# A minibinder against a Macrococcus ABC transporter ATP-binding protein

The starting design is a helical binder of 66 residues, set against the ATP-binding protein of a Macrococcus ABC transporter.

Target sequence: MIDVQGLSHRYGDKEVLEDINFHIDKHEKIGLIGRNGAGKSTLLKLMLNMEKIQKGTVTFNGESNKNEKWKASVSYLPEKFKLYQSMTPLENLKFFNGLIKKKFEYQDAEEVLNKVGLLDDKNTRINQFSKGMLQRLGIAITLMYDTEIIILDEPTSGLDPIGRKEILDLINLMKDKTILMSSHHYEEVKEVCSHVLLLDNKQINKMDMLTFEQQYLEVSR

Starting design: MTKEEIIDRLDKYFKKYAPDMSKKDRQKRLDFFKDAAKDLTPDELKAFVEFFLNFVRAISRLFRER

Predicted complex (target, then binder):
């Protein structure tokens, strides 16, 4: 589904990523884990062709990330995004999704709002929404396109424990998707992910959740 | 890449991938991203624009393949 081979990247004299190799299978939920500054954002930017690859290859369903065809299969929610504060959830969904369809289908938008727990708020302007509600609306926008692959950059960032749990529960309910979520909170990936991509010392190690728990979560430190 | 250059690219993408969008609707979206840019670094704005452009490009491709 997602294949990364020999990916290396440097900024000036500082190598940030060195010979990155991994594969993500269909319908896997993968946590990209590492400390802040470990290179998670650089890896995502290279995968999404937001920065030019210096060495190595990235493919989505066999399509090189250097062309445009892969974008039909991939949705991306960045860590920082803005919503139109004076609009309702429905209006924001239309704003982000209505550009191409001759008629925006409110039924599809309501189904997605229901999935993220915002259906009752569909006509309430979002300027009064909590950060957790805004995050769930961002996820709703991401879901609206119905792509096979979803990439989430720090999707629980800035949320309290209740909001964080709500987001993780939403991710866990996405059963027919291939998901890559980045996080620097090692414990939260246990709740939703089957495997971890651990980014440490410029390299990636893919491991199943049991191995990750034994080596990194049950250690006091 | 400057924030102004990122917004210019977004305008070109609207014209290429959403040609049926009215000039008023295009300007409304450009103004939204100009306002959002005030609180974002150039890199953050680029990531946010790419989030939005993935929807536009993928939807445009489906529409045109029809």
């Amino acid at each position: 589904m997602i294949d990364v081979q020999g990916l290396s990247h440097r900024y000036g004299d500082k190598e940030v990523l060195e010979d990155i190799n991994f594969h993500i299978d269909k319908h896997e939920k993968i946590g990209l884990i590492g400390r802040n500054g470990a290179g998670k954002s650089t890896l995502l930017k290279l995968m999404l062709n937001m920065e030019k690859i210096q060495k190595g290859t990235v493919t989505f369903n066999g399509e090189s990330n250097k062309n445009e065809k892969w974008k039909a299969s991939v949705s991306y929610l960045p860590e920082k995004f803005k919503l139109y504060q004076s609009m309702t959830p429905l209006e924001n969904l239309k704003f982000f999704n209505g550009l191409i369809k001759k008629k925006f289908e409110y039924q599809d938008a309501e189904e997605v709002l229901n999935k993220v727990g915002l259906l009752d708020d569909k006509n309430t302007r979002i300027n009064q929404f909590s950060k957790g509600m805004l995050q769930r609306l961002g996820i709703a926008i991401t879901l609206m396109y119905d792509t096979e692959i979803i990439i989430l950059d720090e999707p629980t960032s800035g949320l309290d424990p209740i909001g964080r749990k709500e987001i993780l529960d939403l991710i866990n309910l996405m059963k027919d998707k291939t998901i890559l979520m980045s996080s620097h909170h090692y414990e939260e990936v246990k709740e939703v992910c089957s495997h971890v991509l651990l980014l440490d010392n410029k390299q990636i190690n893919k491991m199943d959740m049991l191995t990750f728990e034994q080596q990194y979560l049950e250690v006091s430190r | 890449m400057t924030k102004e250059e990122i917004i210019d690219r977004l305008d070109k993408y609207f014209k290429k991938y959403a040609p049926d969008m009215s000039k008023k609707d295009r300007q409304k979206r450009l103004d939204f991203f100009k306002d959002a840019a005030k609180d974002l670094t150039p890199d953050e704005l680029k990531a946010f624009v790419e989030f939005f452009l993935n929807f536009v490009r993928a939807i445009s491709r489906l529409f045109r393949e029809r």

The binder's F32, F48, F51 and F52 cover a largely hydrophobic target surface that includes F81, F95, F96 and L99. Its D39, D43 and E44 pair with target K82, K45 and K80, respectively, while helix 4 passes target E68 and K71. All structures and binding effects here are predicted by computation, not measured in a laboratory.

Replacements are always in the binder, and each variant is built on and compared with the current lead, the best design so far.

## The surface from target F95 to Y145

The first variant combines A18M and F55Q. Loop residue A18 grazes target L99, while F55, in the loop after helix 3, rests on target Y145. The predicted effect on binding is neutral, so the starting design stays. M18 packs against L99 and Q55 reaches target I100 as well as Y145, suggesting that this spot does not require a ring.

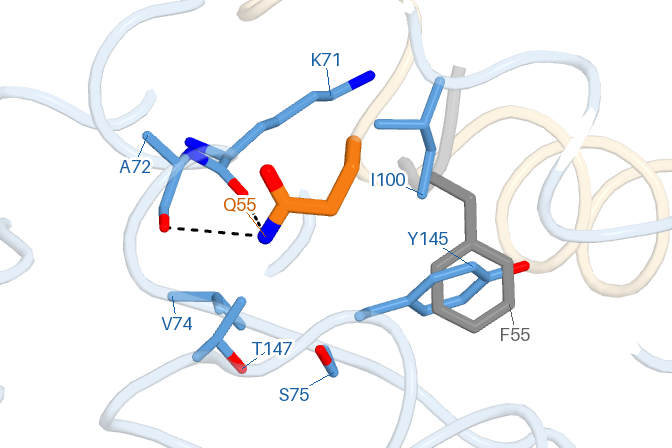
F55Q near target I100 and Y145, with the old side chain gray, the new one orange and target residues blue. Throughout, dashed lines are the polar contacts of just the one model drawn; only those that persist from model to model count as bonds in the text.

M21F changes a loop residue lying on target L99, and F52V a helix 3 residue touching target F96 and L99. This variant shows unchanged binding in the model and is set aside. F21 keeps the L99 contact, while the shorter V52 reaches only F96. The larger residue may offset the smaller one.

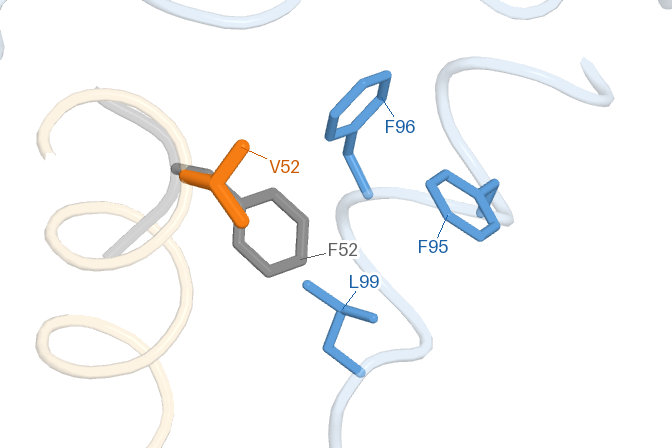
F52V with target F95, F96 and L99.

F52Y and F55K replace the rings on target F96 and L99 and on target Y145, respectively. The pair appears beneficial to predicted binding and becomes the current lead. Y52 extends to target F95, while K55 packs against target I100 and Y145 and hydrogen-bonds to the Y145 backbone. Both side chains offer a nonpolar body with a polar tip, which may suit the edge of a hydrophobic patch.

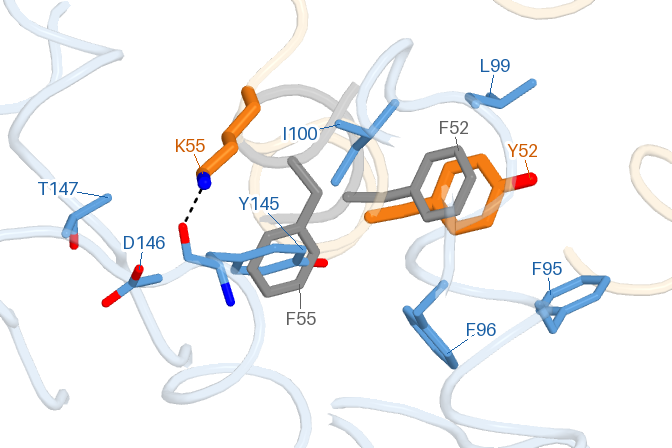
F52Y and F55K with target F95, F96, L99, I100 and Y145.

## Helix 3 and its neighbors

The binder is next changed by F51H and R57K. F51 nestles among target L77, P78, F81, F96, I141 and Y145, whereas R57, in helix 4, only brushes target E68. Predicted binding is impaired, and the lead stands. H51 touches only target Y76, and K57 has no lasting contact. Putting a smaller, polar ring in place of a hydrophobic anchor is the likelier cause.

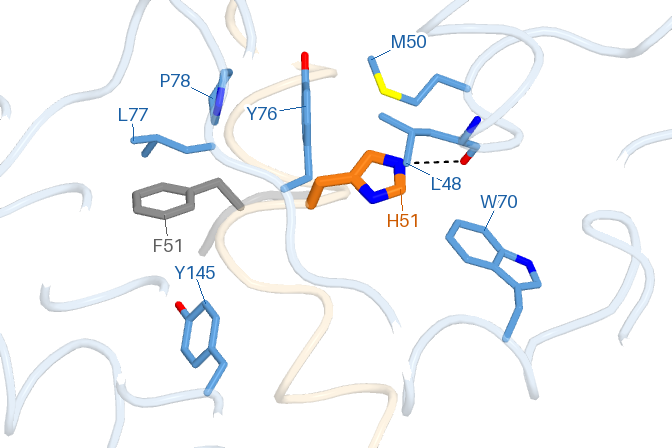
F51H with target Y76, L77, P78 and Y145.

R29W replaces a helix 2 arginine that packs against target F95 and hydrogen-bonds to its backbone, while E50D shortens a helix 3 residue on target M50. The computed effect is strongly detrimental, and neither is kept. W29 spreads over target F95, F96 and L99 without the hydrogen bond, and D50 still touches M50. The binder shifts and its D43 loses the salt bridge to target K45, perhaps because the bulky indole disturbs the seating.

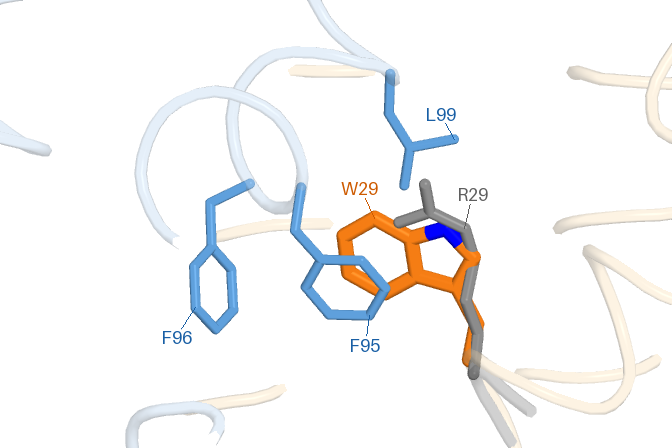
R29W with target F95, F96 and L99.

Y52L removes the ring on target F95, F96 and L99. It comes with N54F, at a loop residue that touches target Y145 and hydrogen-bonds to the backbone of target V74. The variant shows poorer predicted binding and is dropped. L52 gives up F95, and F54 trades the hydrogen bond for packing on target L48, W70, K71 and V74. The binder's F48 and F51 both leave target F96, so peripheral packing may come at the center's expense.

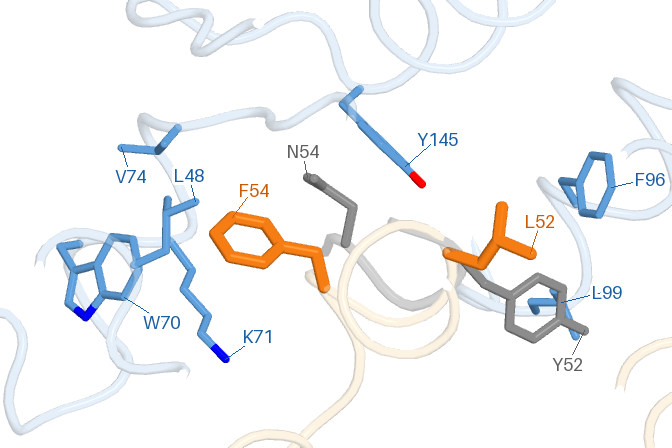
N54F and Y52L with target L48, W70, V74, F96 and L99.

N54I and K55Q alter the loop residues bonded to the backbones of target V74 and Y145. They appear inconsequential for modelled binding, leaving the lead in place. The binder shifts, with I54 on target W70, K71 and Y76 and Q55 on Y145. New packing may compensate for the lost hydrogen bonds.

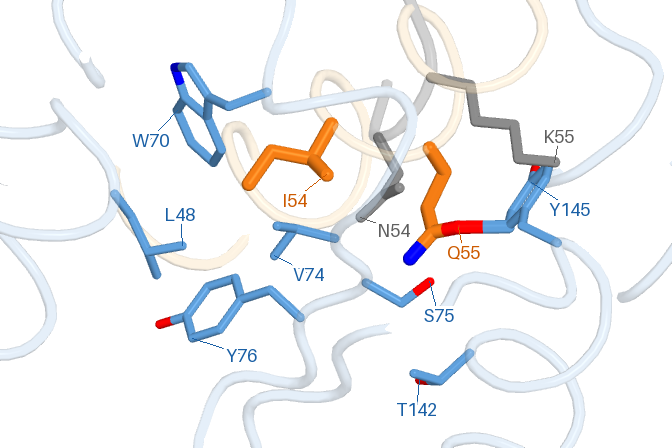
N54I and K55Q with target W70, V74, Y76 and Y145.

F48Y adds a hydroxyl to the helix 3 ring on target F81, K82 and F96, while R57Q removes the charge near target E68. What follows is a large predicted impairment, and the pair is discarded. Y48 keeps its packing and hydrogen-bonds to the K82 backbone, and Q57 bonds to target K71. These contacts do not explain the loss, though burying a hydroxyl can be costly.

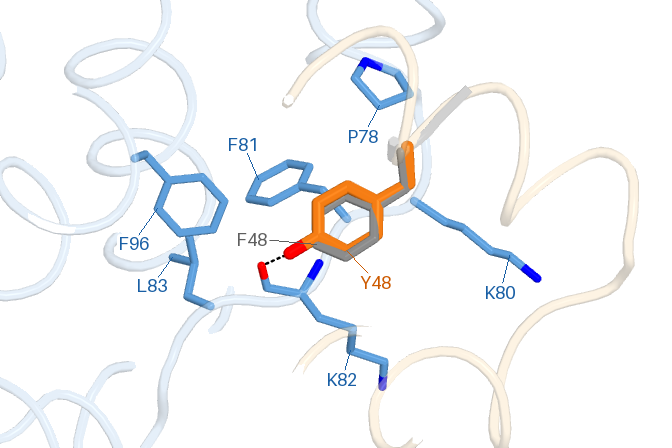
F48Y with target F81, K82 and F96.

F48L revisits the ring on target F81, K82 and F96, together with E50F at the glutamate on target M50. The predicted effect is favorable, giving a new lead. The binder's L48 retains F81 and K82, while F50 spans target L48, M50, W70 and Y76. That nonpolar cluster plausibly suits a ring better than a carboxylate, although the two contributions cannot be separated.

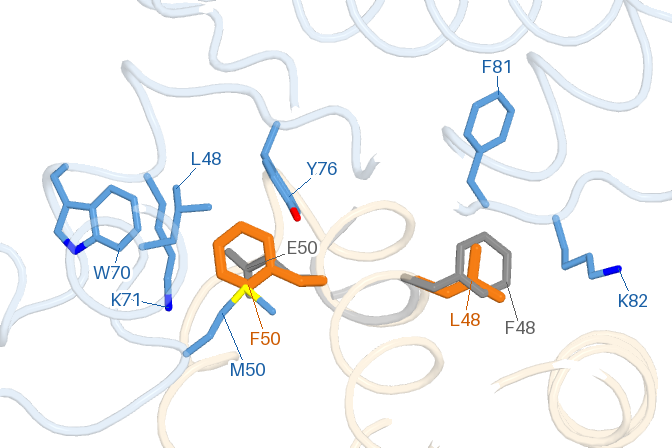
E50F and F48L with target L48, M50, W70, Y76, F81 and K82.

## Helix 4 and the flanks of the interface

V56S replaces a loop residue on target L99, and S60M a helix 4 serine hydrogen-bonded to target E68. The variant shows better computed binding and becomes the lead. S56 makes only glancing contact with target K71, but M60 lies against target N49 and W70. Its flexible, nonpolar chain probably extends the packing beside the binder's F50.

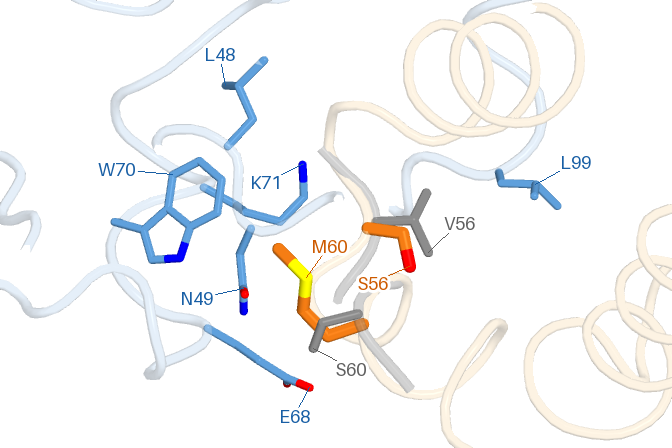
S60M and V56S with target N49, E68, W70, K71 and L99.

D43R reverses the helix 3 charge paired with target K45, while L48I alters the branching against target F81 and K82. Together they appear severely detrimental to predicted binding and are rejected. R43 hydrogen-bonds to target Y11 and pairs with target E51, but sits close to the positive K45. I48 adds target K80, while the binder's F51 loses target F96. Charge repulsion and disturbed central packing may both contribute.

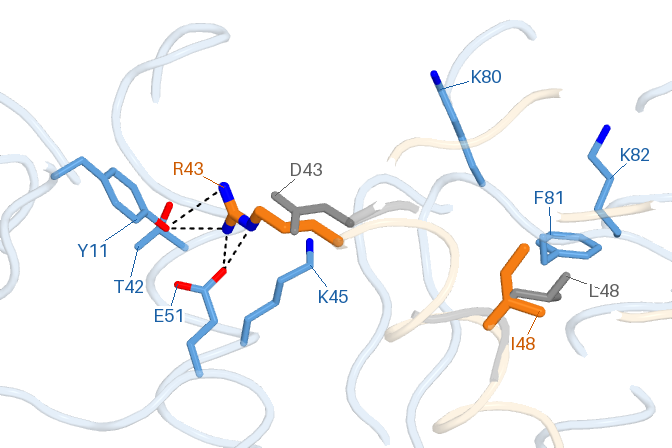
D43R and L48I with target Y11, K45, E51, F81 and K82.

R29Y changes the arginine on target F95, and F50V shrinks the ring on target L48, M50, W70 and Y76. No net effect on binding is predicted, so the lead is unchanged. Y29 hydrogen-bonds to the F95 backbone and reaches target L99, while V50 retains only M50. Either the changes cancel or the ring at 50 is dispensable.

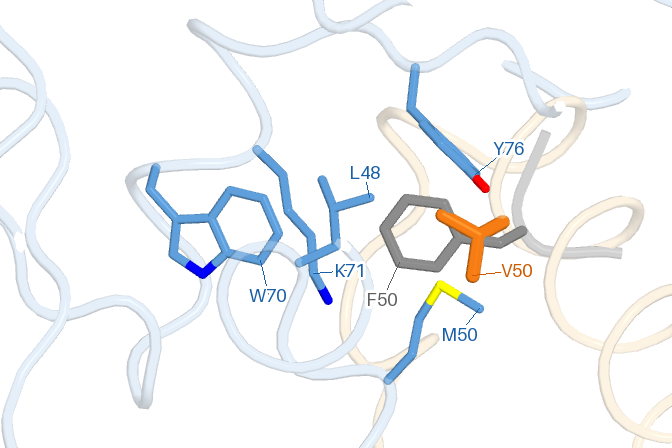
F50V with target L48, M50, W70 and Y76.

S56E replaces the serine skimming target K71, and R64H a helix 4 residue with no stable target contact. The modelled effect is favorable, and both enter the lead. E56 rests on target L99. H64 packs against target N49, E51 and K52 and hydrogen-bonds to the side chain and backbone of N49, which may fasten the end of the helix.

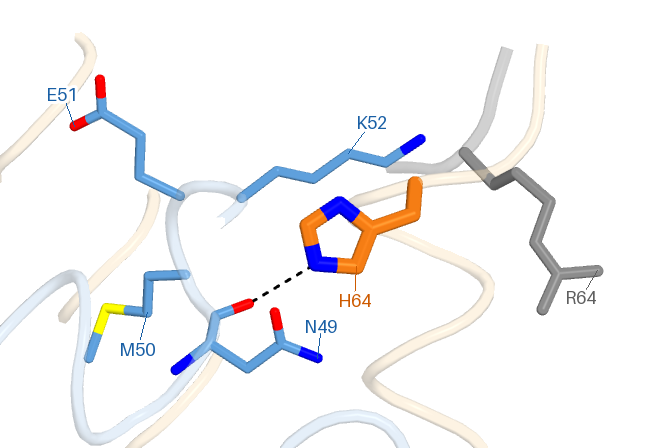
R64H with target N49, M50, E51 and K52.

A18G and E56R change loop residues that both lie on target L99. The variant shows poorer predicted binding and is not retained. G18 nearly loses L99, while R56 packs on target L99 and I100 and forms hydrogen bonds with target K71 and the L99 backbone. However, the binder's K46 loses its bond to target M50, and its N54 the bond to K71. Added flexibility from glycine, or positive charge near K71, may be responsible.

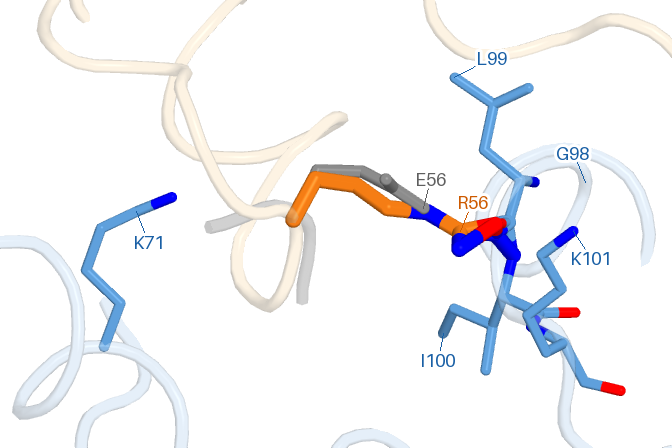
E56R with target K71, L99, I100 and K101.

K28R and R29Y replace helix 2 residues on target Y84 and F95, respectively. They appear inconsequential for computed binding, and the lead holds. R28 moves to F95, while Y29 bonds to the F95 backbone and packs on target F95, G98 and L99. The binder's F51 leaves target F96 and its Y52 leaves F95, so contacts seem redistributed rather than strengthened.

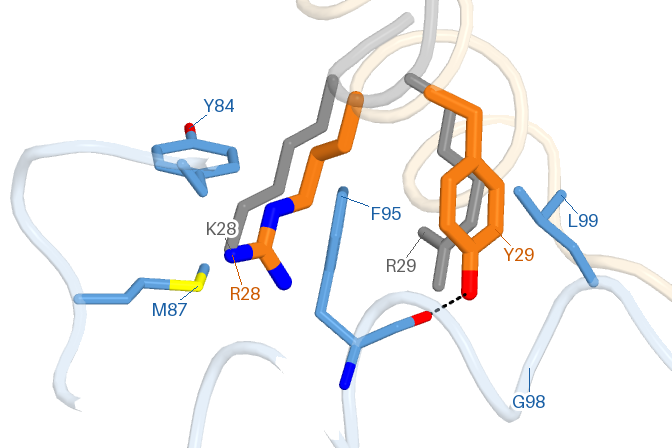
K28R and R29Y with target Y84, F95, G98 and L99.

## The interface as a whole

The best design overall carries F48L, E50F, F52Y, F55K, V56E (by way of serine), S60M and R64H. Its interface is confidently modelled, and its predicted binding is far better than that of the starting design.

Final design: MTKEEIIDRLDKYFKKYAPDMSKKDRQKRLDFFKDAAKDLTPDELKALVFFYLNKERAIMRLFHER

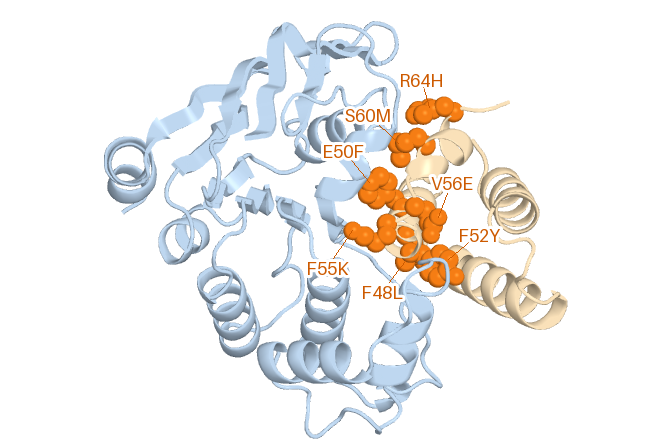
The final complex, with the target pale blue, the binder pale orange and side chains that differ from the start as orange spheres.

Since every replacement was tested in a pair, individual preferences remain inferences. The predictions favor an aromatic center, with binder F32 and Y52 over target F95 and F96, and binder F51 among target L77, P78, F81 and I141. They favor leucine at binder position 48, and nonpolar side chains at 50 and 60 beside target W70.

At the rim, the best model has acidic binder residues at 39, 43 and 44 facing target lysines, a long side chain with a polar tip at 55, glutamate at 56, and histidine at 64 bonded to target N49.

The predictions argue for avoiding a polar ring at binder position 51, tryptophan at 29, tyrosine or isoleucine at 48, and positive charge facing target K45. They also caution against phenylalanine at 54, arginine at 56 and replacing R57. Added peripheral contacts are no reliable gain, particularly when the center loosens.